# Mutations in a minibinder against ribosomal RNA small subunit methyltransferase D

The target was ribosomal RNA small subunit methyltransferase D from Pseudomonadota.

Target sequence: MNGSGRIRVVGGNLRNSQLEVPDMPGLRPTSDRVRETLFNWLQPVIGGARCLDLYAGTGALGIEALSRGAGMATFVEREPKLAEALKANLARLKVEARVVADDAVRWLKGGGKPFDVVFMDPPFAADAWEEAARWLEEGGWLAADAWIYVESPRGAAFALPAHWLPHRQGQAGEVAYALYRRTPADPLS

Starting binder sequence: MSREEWEEEREREREEEREWAFEQFIKRILKAIRRYLEDGGSPEEFIRNLRGVFKGYFEYLEENR

A model of the two together, with the target as the first chain:
């Protein structure tokens, strides 16, 4: 294999497609097994969903969502080299999606339209979980019944909004991952 | 819990999950319609979103029969 490695799409229309991954210090892609588990959990709700890959990195989560029938995805990635590699992978796969080359929290503060599914996998050293969750809420980025996926170090402690109800969780090595459901005021909203 | 009771509980849980998945499918259809009517979306976006909703549900059924 090449030195940078490759990540594959686990399921959906793009199954077994390869994502070229630049050699970047500190890049930590979600494992194939964790992605498979997550998208099994999301299977009843991913079709037609508006998805946000908030700390996109390689874009593996957002691309997997599109492969499994998401209606659209927006990718946010601060590092220009990663953002360009993501655009190249999307073009190679003939996938239309928005790539935002910006800091996640700075972008969230601008406000926007709601997403149905959000992948929140910040670099662990950034300790960004609480601030990202705050601005996801305050910026209007979450549908009333949105699903939020969170990756974090095992044993990490941070406060998430109380109306994000735990739905599923797991661990893989030193990574904890969890899927939350935002509690809607109107279930059809 | 006896083996029979455990197996009955497992089947009940699978049935509840299938019912929940169907409810999500209906909610996703209604949400797509609402967004099209309220947000001024294009017919092309609406059709794409509906296709995704149906695709997701039928893939769920195939993998969970």

All structures were computed rather than measured, so every effect on binding described here is a prediction.

Round 1. The mutation Gln24→Phe replaced a residue in the binder's first helix that lay against Pro44 and Val45 of the target. Predicted binding was reduced, and the starting design remained the parent sequence. The variant could not be placed on the target with confidence. Although proline and valine offer a nonpolar surface, a rigid aromatic ring may have fitted this spot less well than the slimmer glutamine.

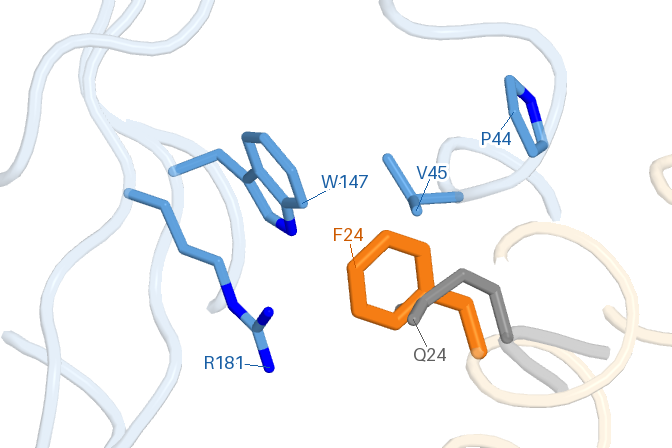
Gln24→Phe is shown with the old side chain in gray, the new one in orange, and target residues Pro44, Val45, Trp147 and Arg181 in blue. Only one of the repeated predictions is pictured each time, with dashes for its possible hydrogen bonds; the description keeps to bonds found in a majority of the models.

Round 2. Ala21→Asp and Glu63→Val were made together. In the parent sequence, Ala21 on the first helix touched target Pro44, and Glu63 on the second helix formed a hydrogen bond with target Gln43. The pair was predicted to be harmful and was dropped. No reliable binding arrangement emerged. Pressing a charge against proline or losing the hydrogen bond could have been responsible, but the two effects were not separated.

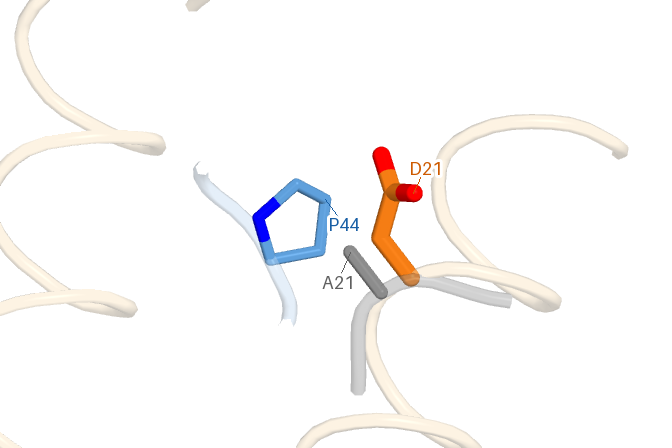
The binder's Ala21→Asp mutation is shown with target Pro44.

Round 3. Lys31→Asn changed a first-helix lysine that formed salt bridges with target Asp116 and Asp145. The mutation was predicted to be damaging, and the parent sequence was kept. The modelled complex was too uncertain to show new contacts. Asparagine is short and neutral and cannot form salt bridges, but this result alone did not establish that losing the charge was the cause.

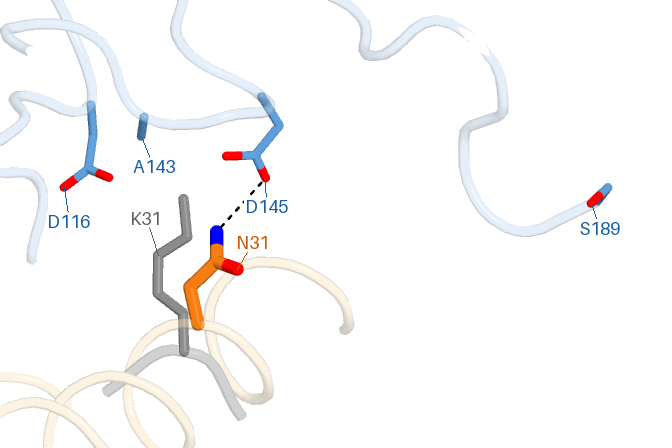
Lys31→Asn is shown with target Asp116, Ala143, Asp145 and Ser189.

Round 4. Arg34→Gln altered a first-helix residue that had no consistent contact with the target. The change was predicted to be harmless, though it offered no gain and was not kept. Glutamine found no regular partner either, which suggested that this position contributed little to the interface.

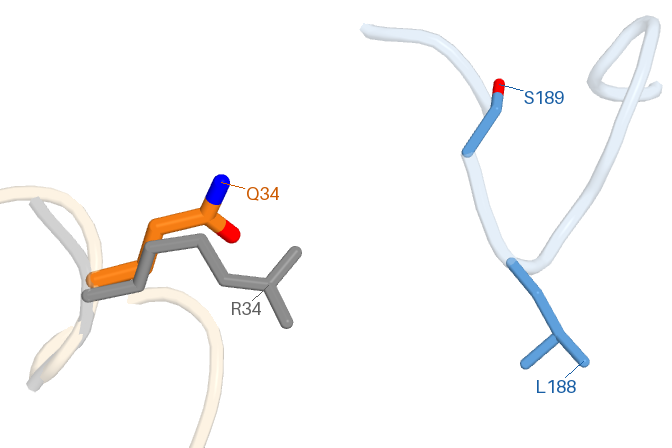
Arg34→Gln is drawn with Leu188 and Ser189 of the target.

Round 5. Trp20→Phe exchanged one aromatic residue for another on the first helix, where tryptophan rested against target Pro44, Val45, Trp147 and His167. Predicted binding was improved, and the variant became the parent sequence. Phe20 touched target Pro44 and Trp147, a subset of the earlier partners. The smaller ring may have settled more comfortably onto this nonpolar patch, although the contacts alone did not explain the gain.

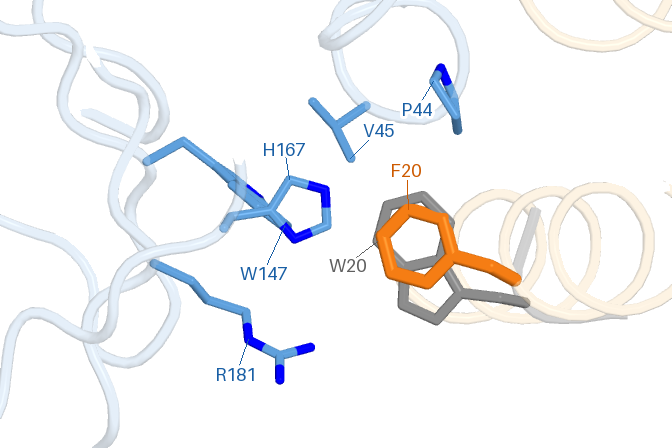
Trp20→Phe is shown with target Pro44, Val45, Trp147, His167 and Arg181.

Round 6. Arg35→Lys was combined with Glu59→Ala. Arg35, on the first helix, formed a salt bridge with target Asp116 and lay against target Arg50 despite their shared positive charge. Glu59, on the second helix, only grazed target Gln43. Predicted binding was greatly reduced, and both mutations were discarded. The variant had no dependable placement on the target. Lysine retains arginine's charge but lacks its flat guanidinium group, which may have mattered for packing, though the loss of Glu59 could also have contributed.

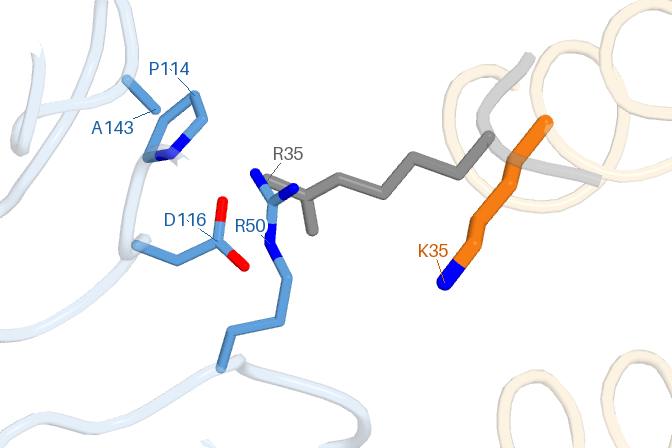
Arg35→Lys is shown with target Arg50, Pro114, Asp116 and Ala143.

Round 7. Lys55→Ala shortened a second-helix side chain that formed a hydrogen bond with target Asn13. Predicted binding was essentially unchanged, and the parent sequence kept its lysine. Alanine made no lasting contact with the target. The hydrogen bond was probably worth little, as is common when a flexible side chain can interact with water instead.

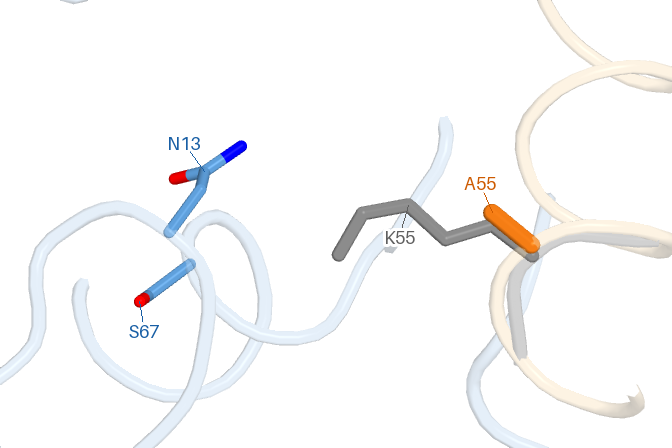
Lys55→Ala is drawn with Asn13 and Ser67 of the target.

Round 8. Gly52→Asp and Gly56→Asn added side chains one turn apart on the second helix. Gly52 had only brushed target Gly47, Gly48 and Gly69, while Gly56 had made marginal contact with target Gln43. The pair was predicted to be advantageous, and both mutations entered the parent sequence. Asp52 rested on target Gly48, and Asn56 lay against target Gly47 and formed a hydrogen bond with the backbone of target Gln43. Elsewhere, binder Ala21 lost its contact with target Pro44. The new side chains may have filled space over the target's glycine-rich loops, where the backbone is easy to reach, and replacing glycines may also have steadied the helix. Neither mutation could be credited alone.

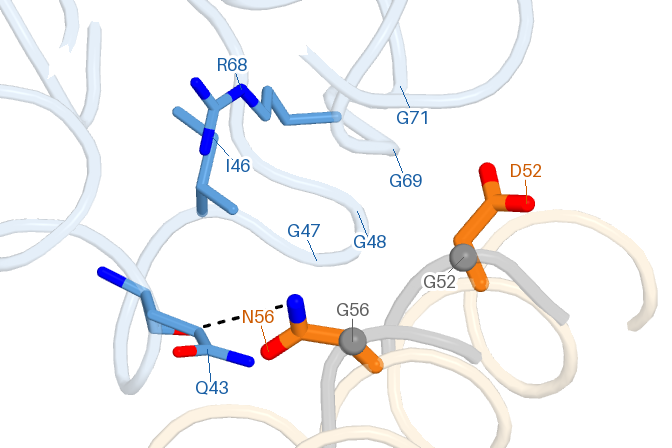
Gly52→Asp and Gly56→Asn are shown with target residues including Gln43, Gly47, Gly48 and Gly69.

Round 9. Arg35→Tyr replaced the binder arginine that paired with target Asp116 and sat against the positively charged target Arg50. The mutation was predicted to be tolerated, with no clear benefit, and was not carried forward. Tyr35 touched both target residues and formed a hydrogen bond with Asp116, while binder Arg28 gained a hydrogen bond to the backbone of target Gly47. In this parent sequence, relief from charge repulsion may have roughly offset the lost salt bridge.

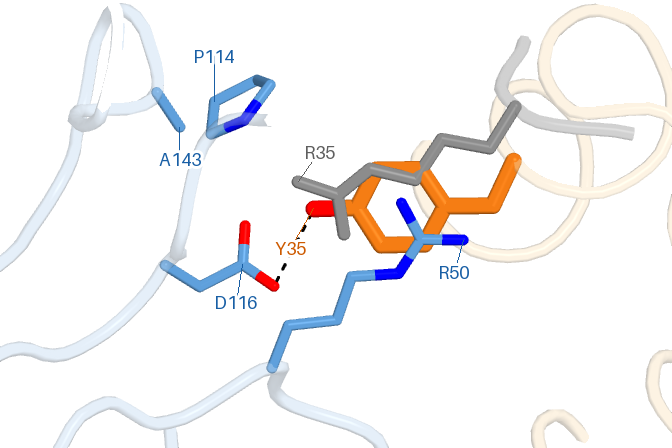
Arg35→Tyr is shown with target Arg50, Pro114, Asp116 and Ala143.

Round 10. Gln24→Met and Arg35→Lys were introduced together on the first helix. Gln24 had contacted target Pro44 and Val45, and Arg35 had contacted target Arg50 and Asp116. The combination was predicted to be very harmful, so the parent sequence stood. No trustworthy complex was obtained. Both variants containing Lys35 had now fared very poorly, but each carried a second mutation, so the lysine could not be assigned the blame.

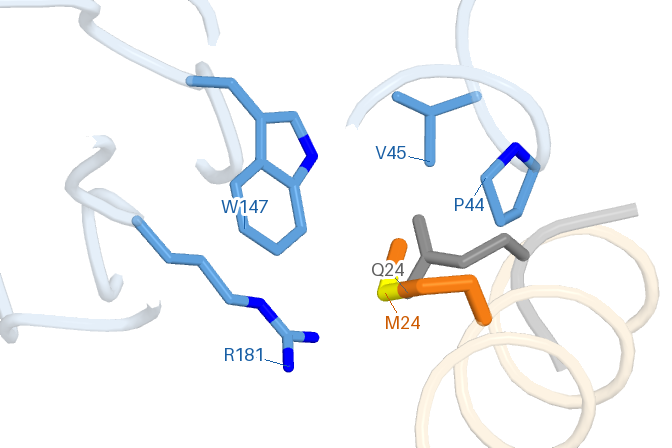
Gln24→Met is drawn with target Pro44, Val45, Trp147 and Arg181.

Round 11. Tyr60→Ala removed a second-helix ring that leaned on target Gln43. The mutation was predicted to be helpful and was adopted into the parent sequence. Ala60 scarcely reached Gln43, but contacts changed elsewhere. On the binder's first helix, Glu17 gained a salt bridge with target Arg168, Ala21 touched target Pro44 again, and Arg28 gained a hydrogen bond to the backbone of target Gly47. Binder Asn56 lost its hydrogen bond to target Gln43 and its contact with target Gly47. Removing the bulky ring may have let the binder shift and seat its first helix more closely.

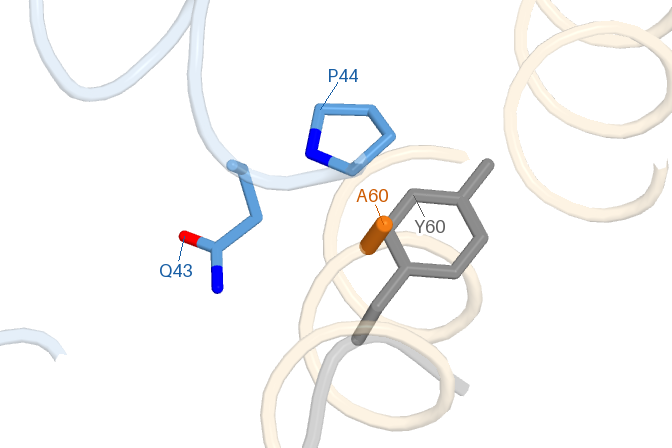
Tyr60→Ala is shown with Gln43 and Pro44 of the target.

Round 12. Lys31→Tyr was paired with Glu59→Arg. In the parent sequence, Lys31 bridged target Asp116 and Asp145, and Glu59 now formed a hydrogen bond with target Gln43. Predicted binding was sharply reduced, and neither mutation was retained. The position of the binder on the target became uncertain. A bulky ring beside the aspartates or the charge reversal near Gln43 might have disturbed the fit, but neither was tested alone.

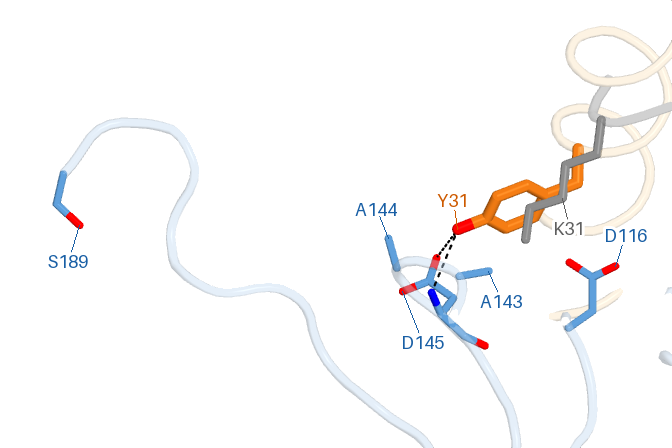
Lys31→Tyr is shown with target Asp116, Ala143, Ala144, Asp145 and Ser189.

Round 13. Gln24→Lys changed the binder glutamine that lay over target Pro44 and Val45. This was predicted to be severely damaging, and the parent sequence was left as it was. The variant gave no convincing bound arrangement. Since phenylalanine had also been unfavorable here, the site probably suited the size and neutral amide of glutamine better than either a ring or a longer, charged chain.

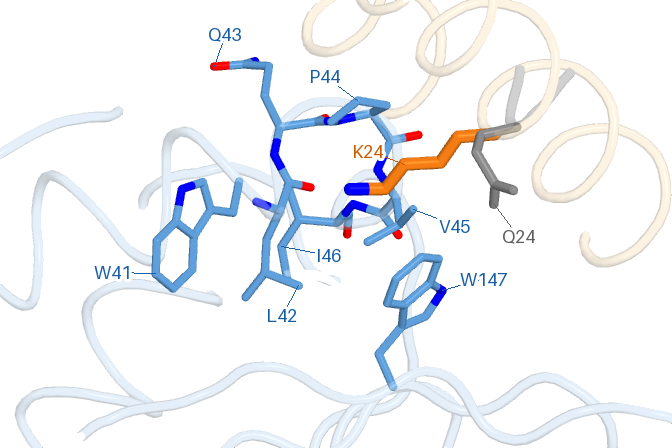
Gln24→Lys is shown with the variant laid onto the parent sequence's pose, alongside target residues including Pro44, Val45 and Trp147.

Round 14. Lys31→Asp reversed the charge of the binder residue that formed salt bridges with target Asp116 and Asp145. Predicted binding was about unchanged, and Lys31 stayed in the parent sequence. Asp31 sat near the like charge of target Asp116. Binder Arg28 also lost its hydrogen bonds to the backbone of target Gly47 and Gly48 and its contact with target Ala49. These contacts did not explain the tolerance. The Lys31 salt bridges appeared dispensable in this background, so loss of positive charge was not a sufficient explanation for round 3.

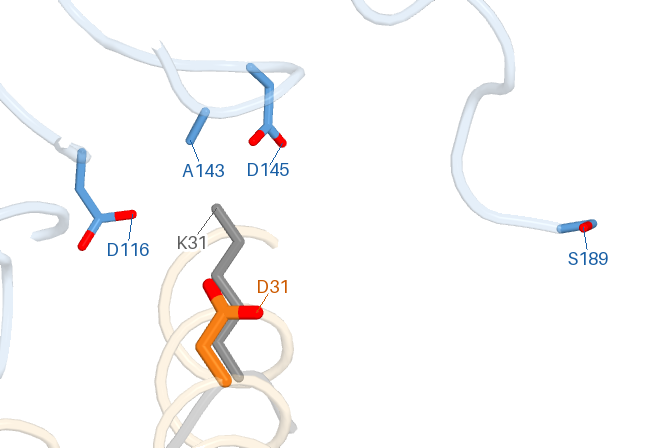
Lys31→Asp is drawn with target Asp116, Ala143, Asp145 and Ser189.

Round 15. Gln24→Ile and Arg28→Leu placed nonpolar side chains on adjacent turns of the first helix. Gln24 had touched target Pro44 and Val45. Arg28 had formed a salt bridge with target Asp116, rested on target Ala49 and donated hydrogen bonds to the backbone of target Gly47 and Gly48. The pair was predicted to be highly damaging and was rejected. New contacts could not be assigned with confidence. Leucine cannot reproduce arginine's polar interactions, which was a plausible cause, but position 24 had already been sensitive to mutation on its own.

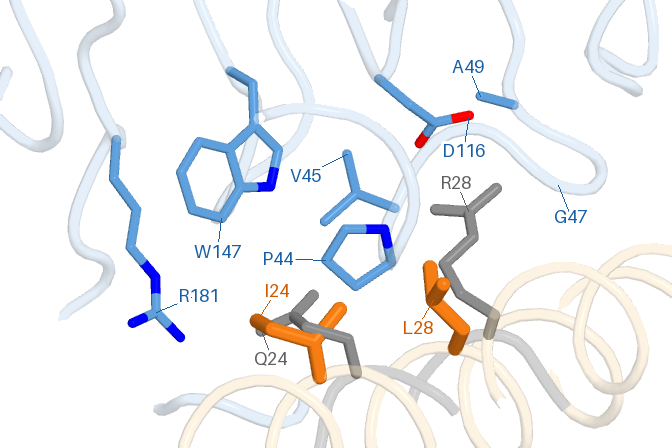
Gln24→Ile and Arg28→Leu are shown with target residues including Pro44, Val45, Gly47, Ala49 and Asp116.

Round 16. Arg35→Tyr was made again, this time in the parent sequence carrying Ala60. Arg35 still lay against target Arg50 and formed a salt bridge with target Asp116. Predicted binding was improved, and the variant became the parent sequence. As in round 9, Tyr35 contacted both target residues and formed a hydrogen bond with Asp116. Tyrosine plausibly suited this site because its neutral ring can lie against arginine without repulsion while its hydroxyl bonds to aspartate. Its own contacts did not explain why it helped only now, though the shift inferred after Tyr60→Ala may have changed their value.

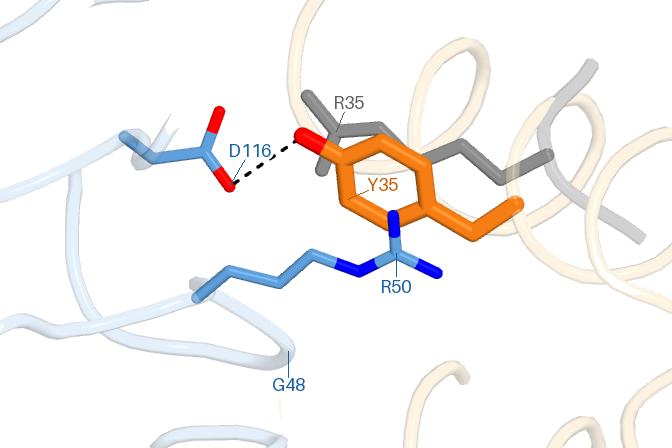
Arg35→Tyr is shown with Gly48, Arg50 and Asp116 of the target.

Round 17. Lys27→Val replaced a first-helix lysine that sat close to the positive charge of target Arg181. The mutation was predicted to be harmless but brought no advantage, and it was not kept. Val27 made only glancing contact with target Asp145, and binder Glu23 lost its salt bridge with target Arg181. The removal of a repulsion and the loss of an attraction may have cancelled out.

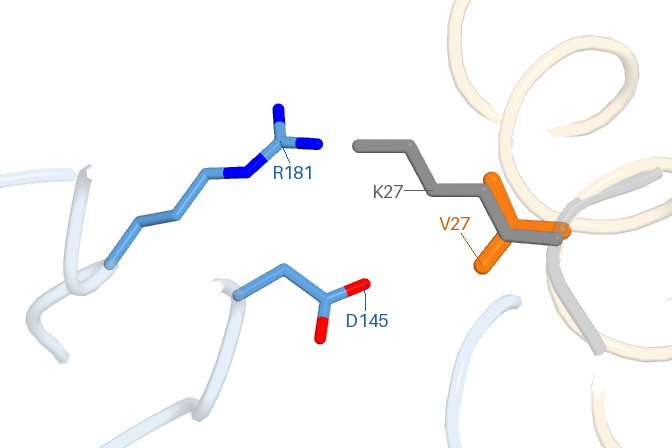
Lys27→Val is drawn with target Asp145 and Arg181.

The best design was the one from round 16, which carried Trp20→Phe, Arg35→Tyr, Gly52→Asp, Gly56→Asn and Tyr60→Ala. Its predicted binding was greatly improved over the starting design, and its interface was modelled with confidence.

Final binder sequence: MSREEWEEEREREREEEREFAFEQFIKRILKAIRYYLEDGGSPEEFIRNLRDVFKNYFEALEENR

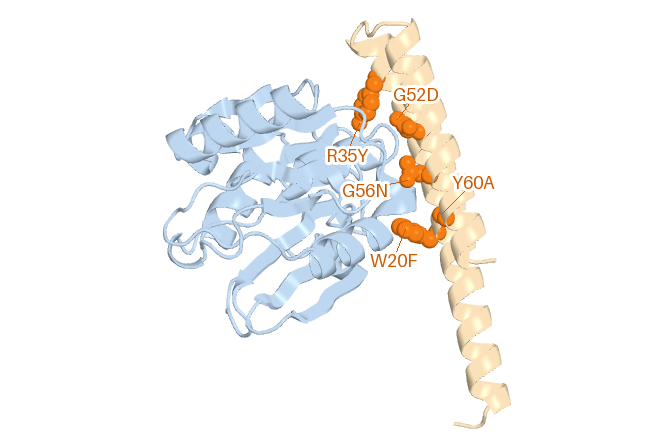
The whole final complex is shown with the target in pale blue, the binder in pale orange and the side chains that differ from the start as orange spheres.

Against this target, the predictions favored a binder whose first helix covered the nonpolar patch around target Pro44 and extended to the charged surface around target Asp116. At binder position 20, phenylalanine was preferred to tryptophan, and in the final complex it touched target Pro44, Trp147 and His167. A small Ala21 and a neutral Gln24 covered more of that patch. Arg28 linked the backbone of target Gly47 and Gly48 to target Asp116, although it was never mutated alone. Tyrosine at position 35 suited target Arg50 and Asp116, with a benefit seen only once Ala60 was present. Binder Glu17, Glu23 and Asp39 formed salt bridges with target Arg168, Arg181 and Arg50, respectively, but their individual worth was not tested.

On the second helix, the predictions favored a small residue at position 60 and the short polar pair Asp52 and Asn56 over two glycines. In the final complex, Asp52 lay against target Gly69, while Asn56 touched target Gln43 and bonded to the backbone of target Arg68. Binder positions 27, 34 and 55 each tolerated the one substitution tried. Position 31 followed no simple charge rule, accepting aspartate in one background but not asparagine in another.

The changes that the predictions most clearly disfavored were phenylalanine or lysine at binder position 24 and asparagine at position 31. They also argued against Asp21 with Val63, Lys35 with either Ala59 or Met24, Tyr31 with Arg59, and Ile24 with Leu28, although that evidence applied only to the pairs.